The target is FAD assembly factor SdhE from an unclassified Sandarakinorhabdus.

Target sequence (residues written without a prefix): MSHDHRLRRLNFRAWHRGTKEADLLIGGFATRYAAGWNDAELRWFEAILDEQDVDVMGWAFGTIAVPPAFQGPLMDDLKKLDYVAVAMR

Starting antibody Fv (heavy chain H: and light chain L:, each numbered sequentially): VH: EVKLVESGGGLVAPGGSLKLSCAASGFTLSSSNMSWVRQTPEKRLEWVAYILSFFNLKYYPDTVKGRFTISRDNAKNTLYLQMSSLKSEDTAIYYCIRIDEDIDYWGQGTTLTVSS VL: DVLMTQTPLSLPVSLGDQASISCRSSQTLLDFYGESYLEWYLQKPGQSPKLLIYRVSNRASGVPDRFSGSGSGTDFTLKISRVEAEDLGVYYCFQTLYLPLTFGGGTKLEIK

Co-folded model of the target and the binder:
Amino acid sequence: MSHDHRLRRLNFRAWHRGTKEADLLIGGFATRYAAGWNDAELRWFEAILDEQDVDVMGWAFGTIAVPPAFQGPLMDDLKKLDYVAVAMR
Amino acid sequence: EVKLVESGGGLVAPGGSLKLSCAASGFTLSSSNMSWVRQTPEKRLEWVAYILSFFNLKYYPDTVKGRFTISRDNAKNTLYLQMSSLKSEDTAIYYCIRIDEDIDYWGQGTTLTVSS
Amino acid sequence: DVLMTQTPLSLPVSLGDQASISCRSSQTLLDFYGESYLEWYLQKPGQSPKLLIYRVSNRASGVPDRFSGSGSGTDFTLKISRVEAEDLGVYYCFQTLYLPLTFGGGTKLEIK
């Protein structure tokens, strides 16, 4: 699978979580940040997509402790929530 | 009909504080994305605050961050902009805005003048 | 911050003319899916600004079809096919991809 196909697939998965809130947060994050990710970062996000949306959102808002396996710069980006502001229309 | 009416503008000395109000009618404020935008005397438009229906997330440009706070009182259906540490550069007409998918609604504006 | 540059600063026209206004961003406004996050506003004399166009080319509710937007990435154009008196005022572009959200400096559409 080409890098471009992998990115499009991941972004599609991110936007089809089943609730507006999860779509906006997880989908918005992918749309904003994923184009610059390398293979390890893509694997990190694929693992995020396999987690429960309520846990991912709790990590982003800081209401649930982030598991060590997910800690790092990409989690820091997820916590910024700046990508939610730009998804308004 | 959707209506937004700003109030609370006036003349304030540098370093002072002022709270703007925006009375909303015709829609539920808590379920809406709202913004404050100001227009300087030079007619430049500047975004100053955003509040989302999504978890009440709030956003500001660095030029006002730490000095301005957007908030809303859902019982009164009113949006606020609390301003402190005011500077001459904050002199402007302040507009309250409801942002919708294919339209937005602007109030008439309220004028803040920051002058010695 | 994304700098939004509009040209011209002033655009004198005769009624019935086509008008064209340019907006350029200092960074691409394009997302991965090919959407660009550019809006156009009109402020008529004595009034608040009003949304005309969102996401480059979508007319806002109630906006006549003589208004059209185009462009992608960093270079955007608003066209008015036949200028009417009610179209006079100041036009602003606005980018919504990056915080802080930023406006162009404005283009005044006025009668020759």
């Amino acid at each position: 699978m080409s890098h471009d196909h992998r990115l499009r697939r991941l972004n599609f998965r991110a936007w089809h979580r089943g609730t507006k809130e999860a779509d906006l947060l997880i989908g918005g994050f992918a749309t904003r940040y994923a184009a610059g990710w390398n293979d390890a970062e893509l694997r990190w996000f694929e693992a995020i997509l396999d987690e429960q949306d309520v846990d991912v959102m709790g990590w982003a808002f800081g209401t649930i402790a982030v598991p060590p396996a997910f800690q790092g710069p990409l989690m820091d980006d997820l916590k910024k929530l700046d990508y939610v502001a730009v998804a308004m229309r | 009909e959707v209506k937004l009416v700003e109030s609370g503008g006036g003349l304030v000395a540098p370093g002072g504080s002022l709270k703007l109000s925006c009375a909303a009618s015709g829609f539920t404020l808590s379920s809406s994305n709202m913004s404050w935008v100001r227009q300087t005397p030079e007619k430049r438009l500047e975004w100053v605050a955003y509040i989302l229906s999504f978890f009440n997330l709030k956003y500001y440009p660095d030029t006002v961050k730490g000095r301005f706070t957007i908030s809303r009182d859902n019982a009164k259906n009113t949006l606020y902009l609390q301003m402190s540490s005011l500077k001459s550069e904050d002199t402007a007409i302040y507009y309250c805005i409801r942002i919708d998918e294919d339209i937005d609604y602007w109030g008439q504006g309220t004028t803040l003048t920051v002058s010695s | 911050d994304v700098l939004m540059t509009q040209t011209p600063l002033s655009l004198p026209v005769s009624l019935g003319d086509q008008a064209s206004i340019s907006c350029r961003s200092s960074q691409t406004l394009l997302d991965f899916y090919g959407e660009s996050y550019l809006e156009w506003y009109l402020q008529k004399p004595g009034q608040s600004p009003k949304l005309l166009i969102y996401r480059v080319s979508n007319r806002a509710s109630g906006v006549p079809d003589r208004f059209s937007g185009s462009g992608s990435g960093t270079d955007f154009t608003l066209k008015i096919s036949r200028v009417e008196a009610e179209d006079l005022g100041v036009y602003y572009c606005f980018q919504t991809l990056y915080l802080p959200l930023t406006f162009g400096g404005g283009t005044k559409l006025e009668i020759k």

Every structure here, and every gain, loss or tie in binding, is a computed estimate rather than a measurement.

Round 1 applies H:Y59L + L:Y33R to the starting design, the first parent. H:Tyr59 hydrogen-bonds to the Leu81 backbone and rests on Ala85, while L:Tyr33 hydrogen-bonds to Asn11. Computed binding goes up, and the pair becomes part of the parent. H:Leu59 meets Asp82, and L:Arg33 lies along Asn11 and Trp15 and hydrogen-bonds to Thr31. Arginine's reach may help, but either change could be responsible.

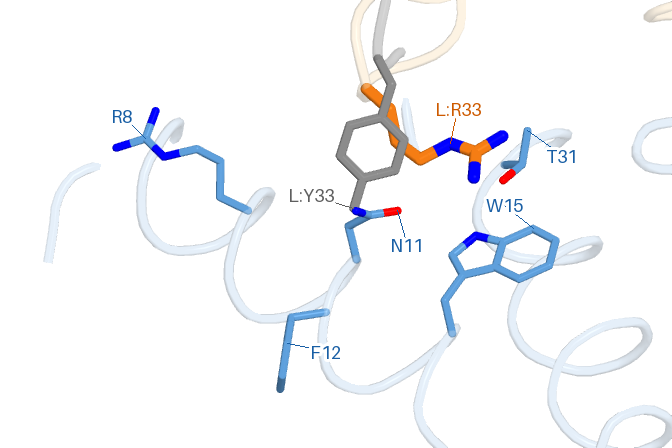
L:Y33R near Asn11, Trp15 and Thr31, with the old side chain gray, the new one orange and target residues blue. Here and below, any dashes link polar atoms that lie close in one sampled model; the text follows the consensus of the predictions, so the two can differ.

Round 2 tries H:I99A, at a CDR-H3 residue that packs against Met88. Computed binding goes down sharply, so the parent stands. Alanine only grazes Arg89, and H:Glu101 loses its contact there. A methyl group is probably too small to support Met88.

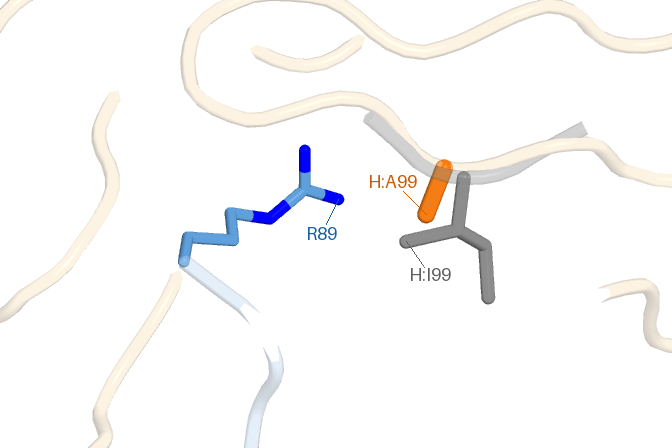
H:I99A beside Arg89, with the old binder laid onto the new pose.

In round 3, L:R55E replaces a CDR-L2 arginine that hydrogen-bonds to the Arg89 backbone. This is computed to be strongly unfavorable. Glutamate finds no lasting partner, and the binder shifts, giving up packing on Val84 and Ala85. It cannot donate a hydrogen bond as arginine does, and it may repel the binder's own acidic residues around Arg89.

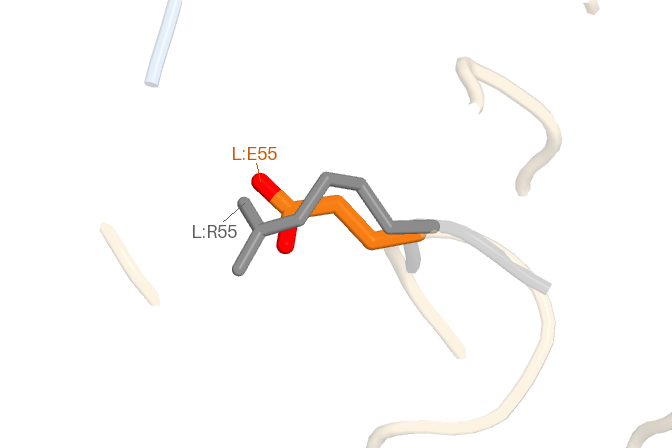
L:R55E, with the old binder laid onto the new pose and no target residue close enough to draw.

Round 4 makes H:Y50F in CDR-H2, where the tyrosine sits against Ala85 and Met88. Computed binding goes up, and H:Phe50 joins the parent. The contacts stay the same, so they do not explain the gain. Plausibly, this nonpolar patch suits a ring with no hydroxyl to bury.

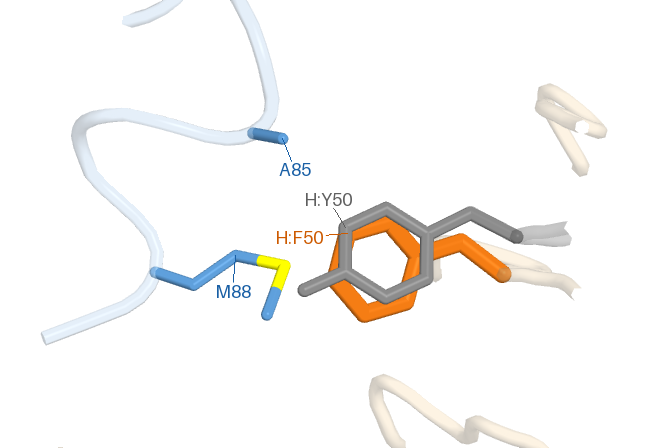
H:Y50F next to Ala85 and Met88.

Round 5 combines H:F55L + L:R33F. H:Phe55 touches Glu21, Met57 and Phe61, and L:Arg33 now touches only Asn11. The pair is computed to be very unfavorable. H:Leu55 keeps just Phe61, while L:Phe33 meets Asn11 and Ala30. Reduced coverage at H:55 is a likely cost, though the two effects cannot be separated.

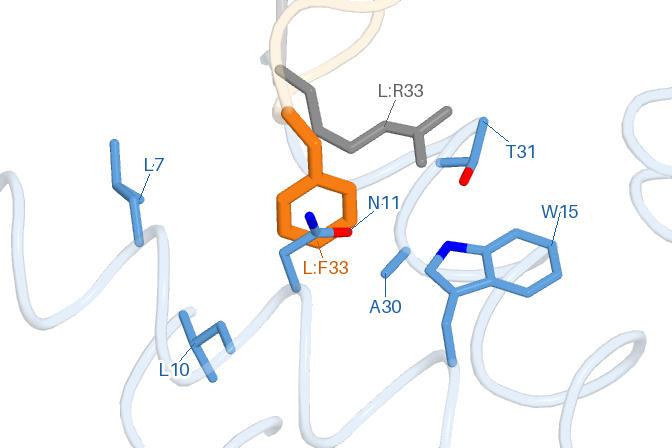
L:R33F among Leu7, Asn11, Trp15, Ala30 and Thr31.

Round 6 tests H:L59S, where the leucine lightly brushes Leu81, Asp82 and Ala85. Computed binding goes down steeply. Serine makes no stable contact, and the hydrogen bond from L:Arg55 to Arg89 disappears. Even a peripheral side chain may need some bulk to keep the binder seated.

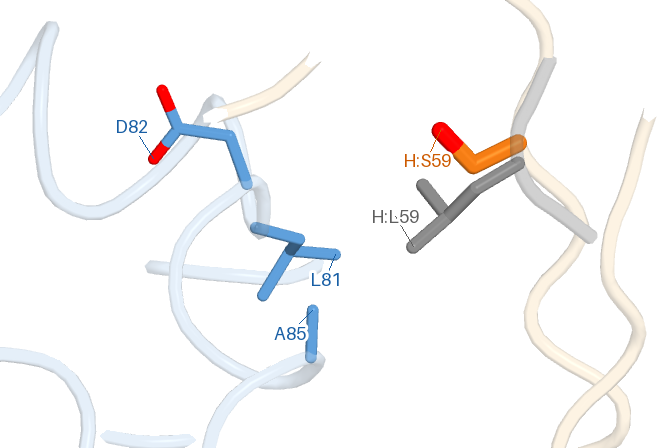
H:L59S near Leu81, Asp82 and Ala85.

Round 7 brings L:F32L to CDR-L1. The phenylalanine nestles among the helical residues Leu7, Leu10, Asn11, Ala30, Thr31, Ala34 and Ala35. The change is computed to be unfavorable. Leucine retains Leu7 and Asn11 and adds a backbone hydrogen bond to Arg8, but loses the rest. Being hydrophobic is apparently not enough without the ring's shape.

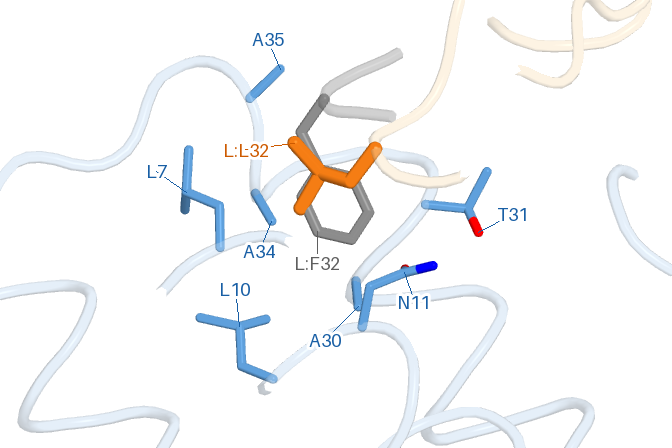
L:F32L among Leu7, Leu10, Asn11, Ala30, Thr31, Ala34 and Ala35.

Round 8 pairs L:F32K + L:Y37T, altering that same ring and a tyrosine lying on Thr31 and Val86. Computed binding goes down heavily. No reliable pose emerges, so new contacts cannot be assigned. Removing both aromatic rings may leave CDR-L1 with too little to grip.

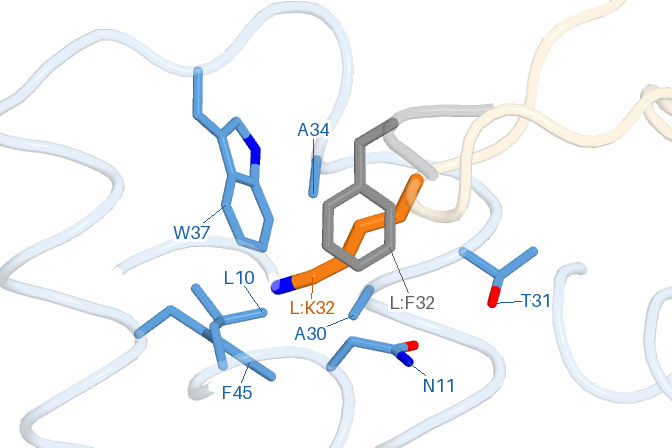
L:F32K laid onto the parent's pose, near Leu10, Ala30, Ala34, Trp37 and Phe45.

Round 9 introduces H:L52F + H:I103L. H:Leu52 contacts Val84 and Met88, and the H:Ile103 backbone hydrogen-bonds to Arg89. Together they are computed to be strongly unfavorable. The binder moves, H:Phe52 trades Met88 for Ala87, and H:Leu103 only skims Arg89. Crowding by the larger ring is one possible cause, and a disturbed CDR-H3 is another.

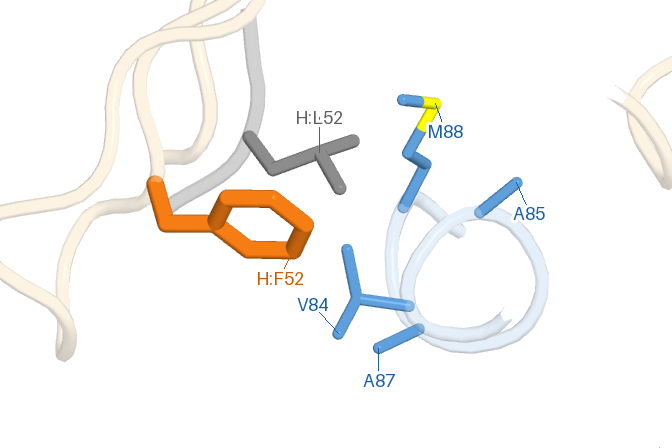
H:L52F beside Val84, Ala85, Ala87 and Met88.

In round 10, L:L97Y alters a CDR-L3 leucine touching Arg32 and Val86. Computed binding goes down. Tyrosine keeps Arg32 and adds a backbone hydrogen bond to it, but loses Val86. L:Phe32 also leaves Ala30 and L:Tyr37 leaves Thr31, suggesting that the extra bulk unsettles CDR-L1.

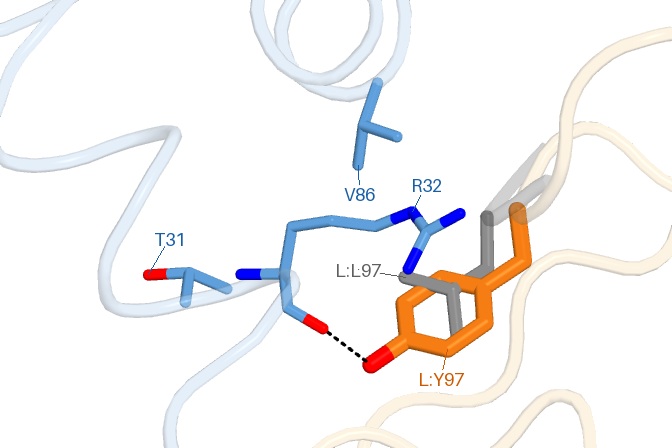
L:L97Y near Thr31, Arg32 and Val86.

Round 11 makes L:D31Y, at a CDR-L1 aspartate resting on Thr31. A strongly unfavorable effect is computed. The tyrosine reaches Val86 as well as Thr31, but the same Ala30 and Thr31 contacts of its neighbors vanish. A large ring here probably displaces more useful packing than it adds.

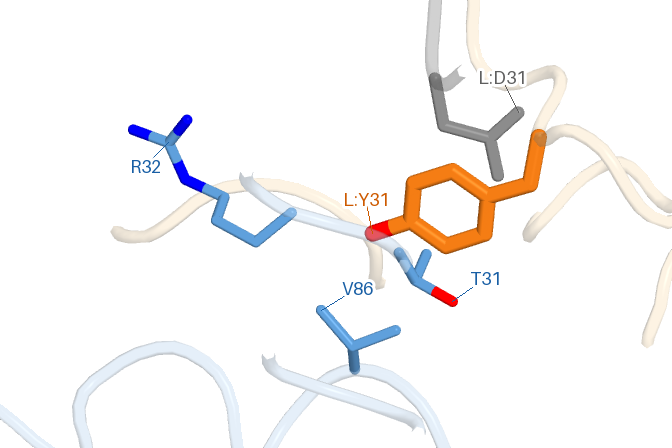
L:D31Y near Thr31, Arg32 and Val86.

Round 12 tries H:N33L + H:L52R. Both original residues touch Met88, and H:Leu52 also touches Val84. Computed binding goes down by a wide margin, and no dependable pose is found. A charge against this nonpolar stretch could be costly, although H:Leu33 may contribute too.

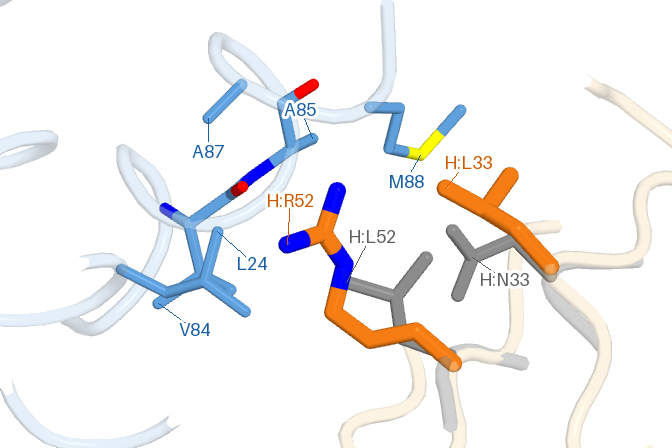
H:N33L + H:L52R laid onto the parent's pose, near Val84, Ala85 and Met88.

Round 13 combines L:D31G + L:Y98I, whose original side chains touch Thr31 and Arg32, respectively. Computed binding is essentially unchanged, and the parent is kept. L:Ile98 still contacts Arg32, L:Gly31 is only just in touch with Thr31, and L:Phe32 gains a backbone hydrogen bond to Thr31 while losing Ala35. Neither original side chain seems essential, unless opposing effects cancel.

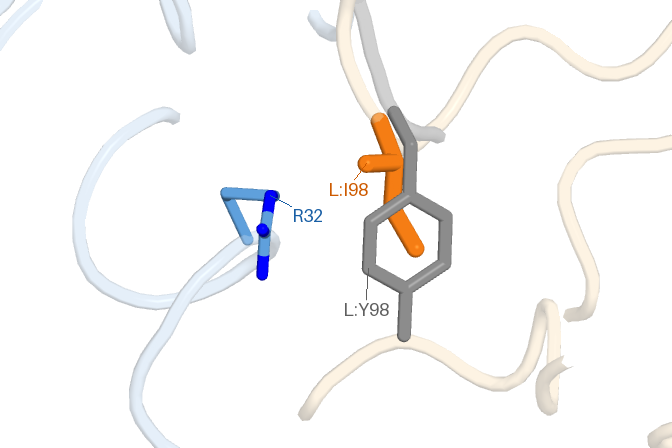
L:Y98I beside Arg32.

Round 14 applies H:F55I + H:D100S. H:Phe55 spans Glu21, Met57 and Phe61, and H:Asp100 hydrogen-bonds to Arg89 through its backbone. The combination is computed to be very unfavorable. H:Ser100 preserves that bond, but H:Ile55 holds only Phe61, as leucine did in round 5. This points toward a need for the ring, though losing a negative charge near Arg89 could also matter.

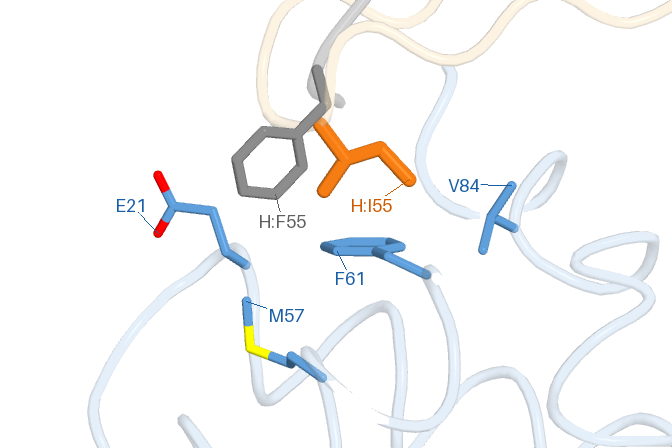
H:F55I near Glu21, Met57, Phe61 and Val84.

In round 15, H:F54Y adds a hydroxyl to a CDR-H2 ring surrounded by Glu21, Leu24, Leu25, Phe61 and Val84. Computed binding goes down sharply. Tyrosine contacts Lys20, Glu21 and Leu24, abandoning Leu25, Phe61 and Val84, and nearby packing on Ala85 and Met88 loosens. This largely hydrophobic pocket seems to lack room or a partner for the hydroxyl.

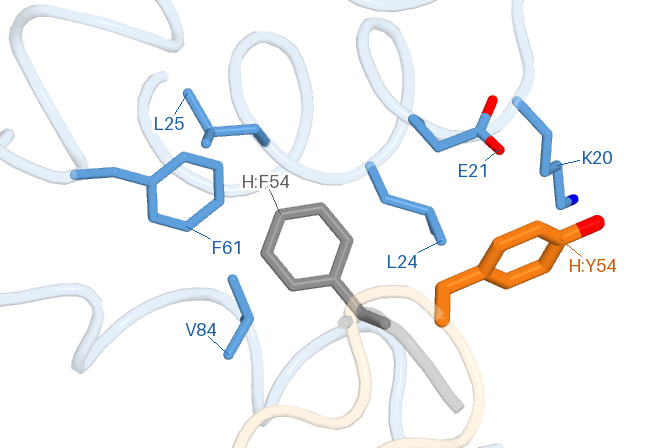
H:F54Y among Lys20, Glu21, Leu24, Leu25, Phe61 and Val84.

Round 16 tests L:F32W + L:R55K, changing the ring that runs from Leu7 to Ala35 and the arginine bonded to the Arg89 backbone. The pair is computed to be unfavorable. L:Trp32 touches Leu7, Arg8, Asn11 and Thr31 but misses Leu10 and the alanines, while L:Lys55 has no persistent contact. Tryptophan may be too big, lysine too short, or both.

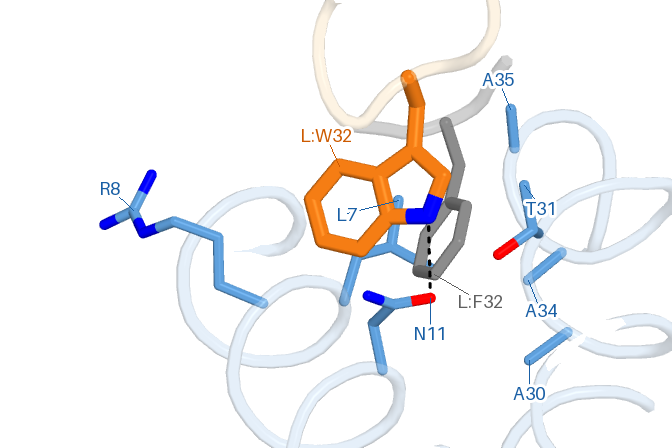
L:F32W among Leu7, Arg8, Asn11, Ala30, Thr31, Ala34 and Ala35.

Round 17 makes L:L101N, at a CDR-L3 leucine with no regular contact with the target. Computed binding goes up, and the parent takes on L:Asn101. The asparagine has no regular contact either, and the backbone hydrogen bond from H:Ile103 to Arg89 is lost. The contacts do not account for this gain.

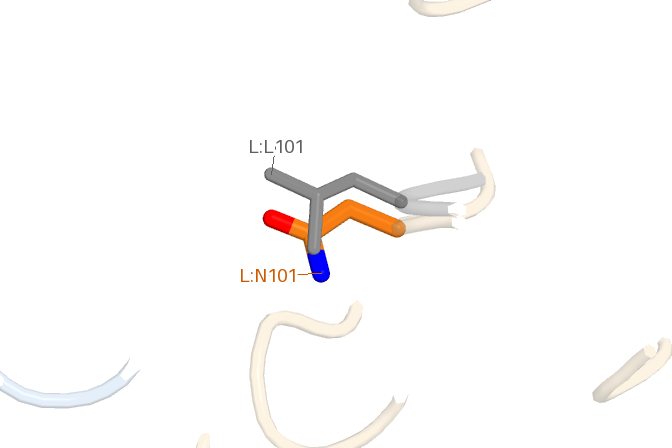
L:L101N, with no target residue close enough to draw.

Round 18 tries L:F32K alone, replacing the ring set among Leu7, Leu10, Asn11, Ala30, Thr31, Ala34 and Ala35. Computed binding goes down steeply. Lysine retains only Ala35, and L:Arg33 and L:Tyr37 lose Asn11 and Thr31, respectively. A flexible, charged chain appears poorly suited to this mostly nonpolar site, which may also explain round 8.

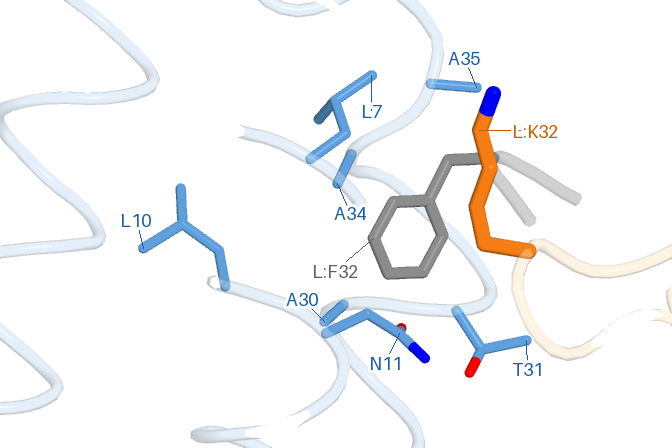
L:F32K among Leu7, Leu10, Asn11, Ala30, Thr31, Ala34 and Ala35.

The best design is the parent established in round 17, carrying H:Y50F + H:Y59L + L:Y33R + L:L101N. Its computed binding is far above that of the start, and its interface is predicted with confidence.

Final sequence: VH: EVKLVESGGGLVAPGGSLKLSCAASGFTLSSSNMSWVRQTPEKRLEWVAFILSFFNLKLYPDTVKGRFTISRDNAKNTLYLQMSSLKSEDTAIYYCIRIDEDIDYWGQGTTLTVSS VL: DVLMTQTPLSLPVSLGDQASISCRSSQTLLDFRGESYLEWYLQKPGQSPKLLIYRVSNRASGVPDRFSGSGSGTDFTLKISRVEAEDLGVYYCFQTLYLPNTFGGGTKLEIK

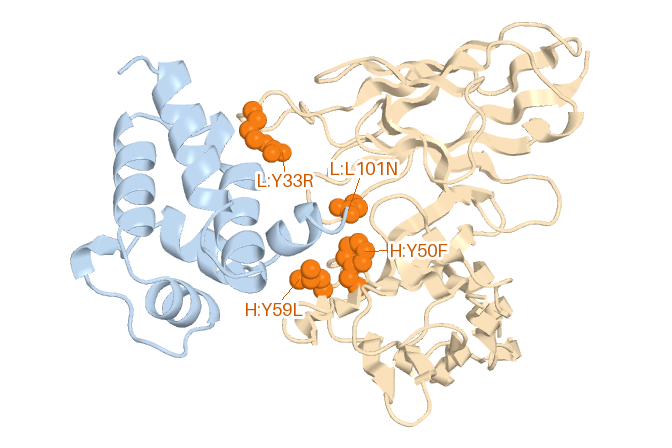
The final complex, with the target pale blue, the binder pale orange and side chains that differ from the start as orange spheres.

For this target, the predictions favor phenylalanine at two anchor sites: L:32 among Leu7, Leu10 and the Ala30 to Ala35 segment, and H:54 against Leu24, Leu25, Phe61 and Val84. Paired changes suggest keeping H:Phe55 over Met57 and Phe61 too. Along Val84, Ala85 and Met88, they favor well-fitted nonpolar side chains, namely H:Phe50, H:Ile99 and probably H:Leu52, with H:Leu59 at the edge. Arg89 is held by salt bridges from H:Asp104 and L:Glu39, neither of which was varied, and by a hydrogen bond from L:Arg55 to its backbone. L:Arg33 and L:Asn101 belong to the best design, though their roles are less certain.

The predictions disfavor leucine or lysine at L:32, a hydroxyl on the H:50 or H:54 ring, tiny side chains at H:59 or H:99, bulky rings at L:31 or L:97, and a negative charge at L:55. A new contact is seldom worth disturbing the packing around it.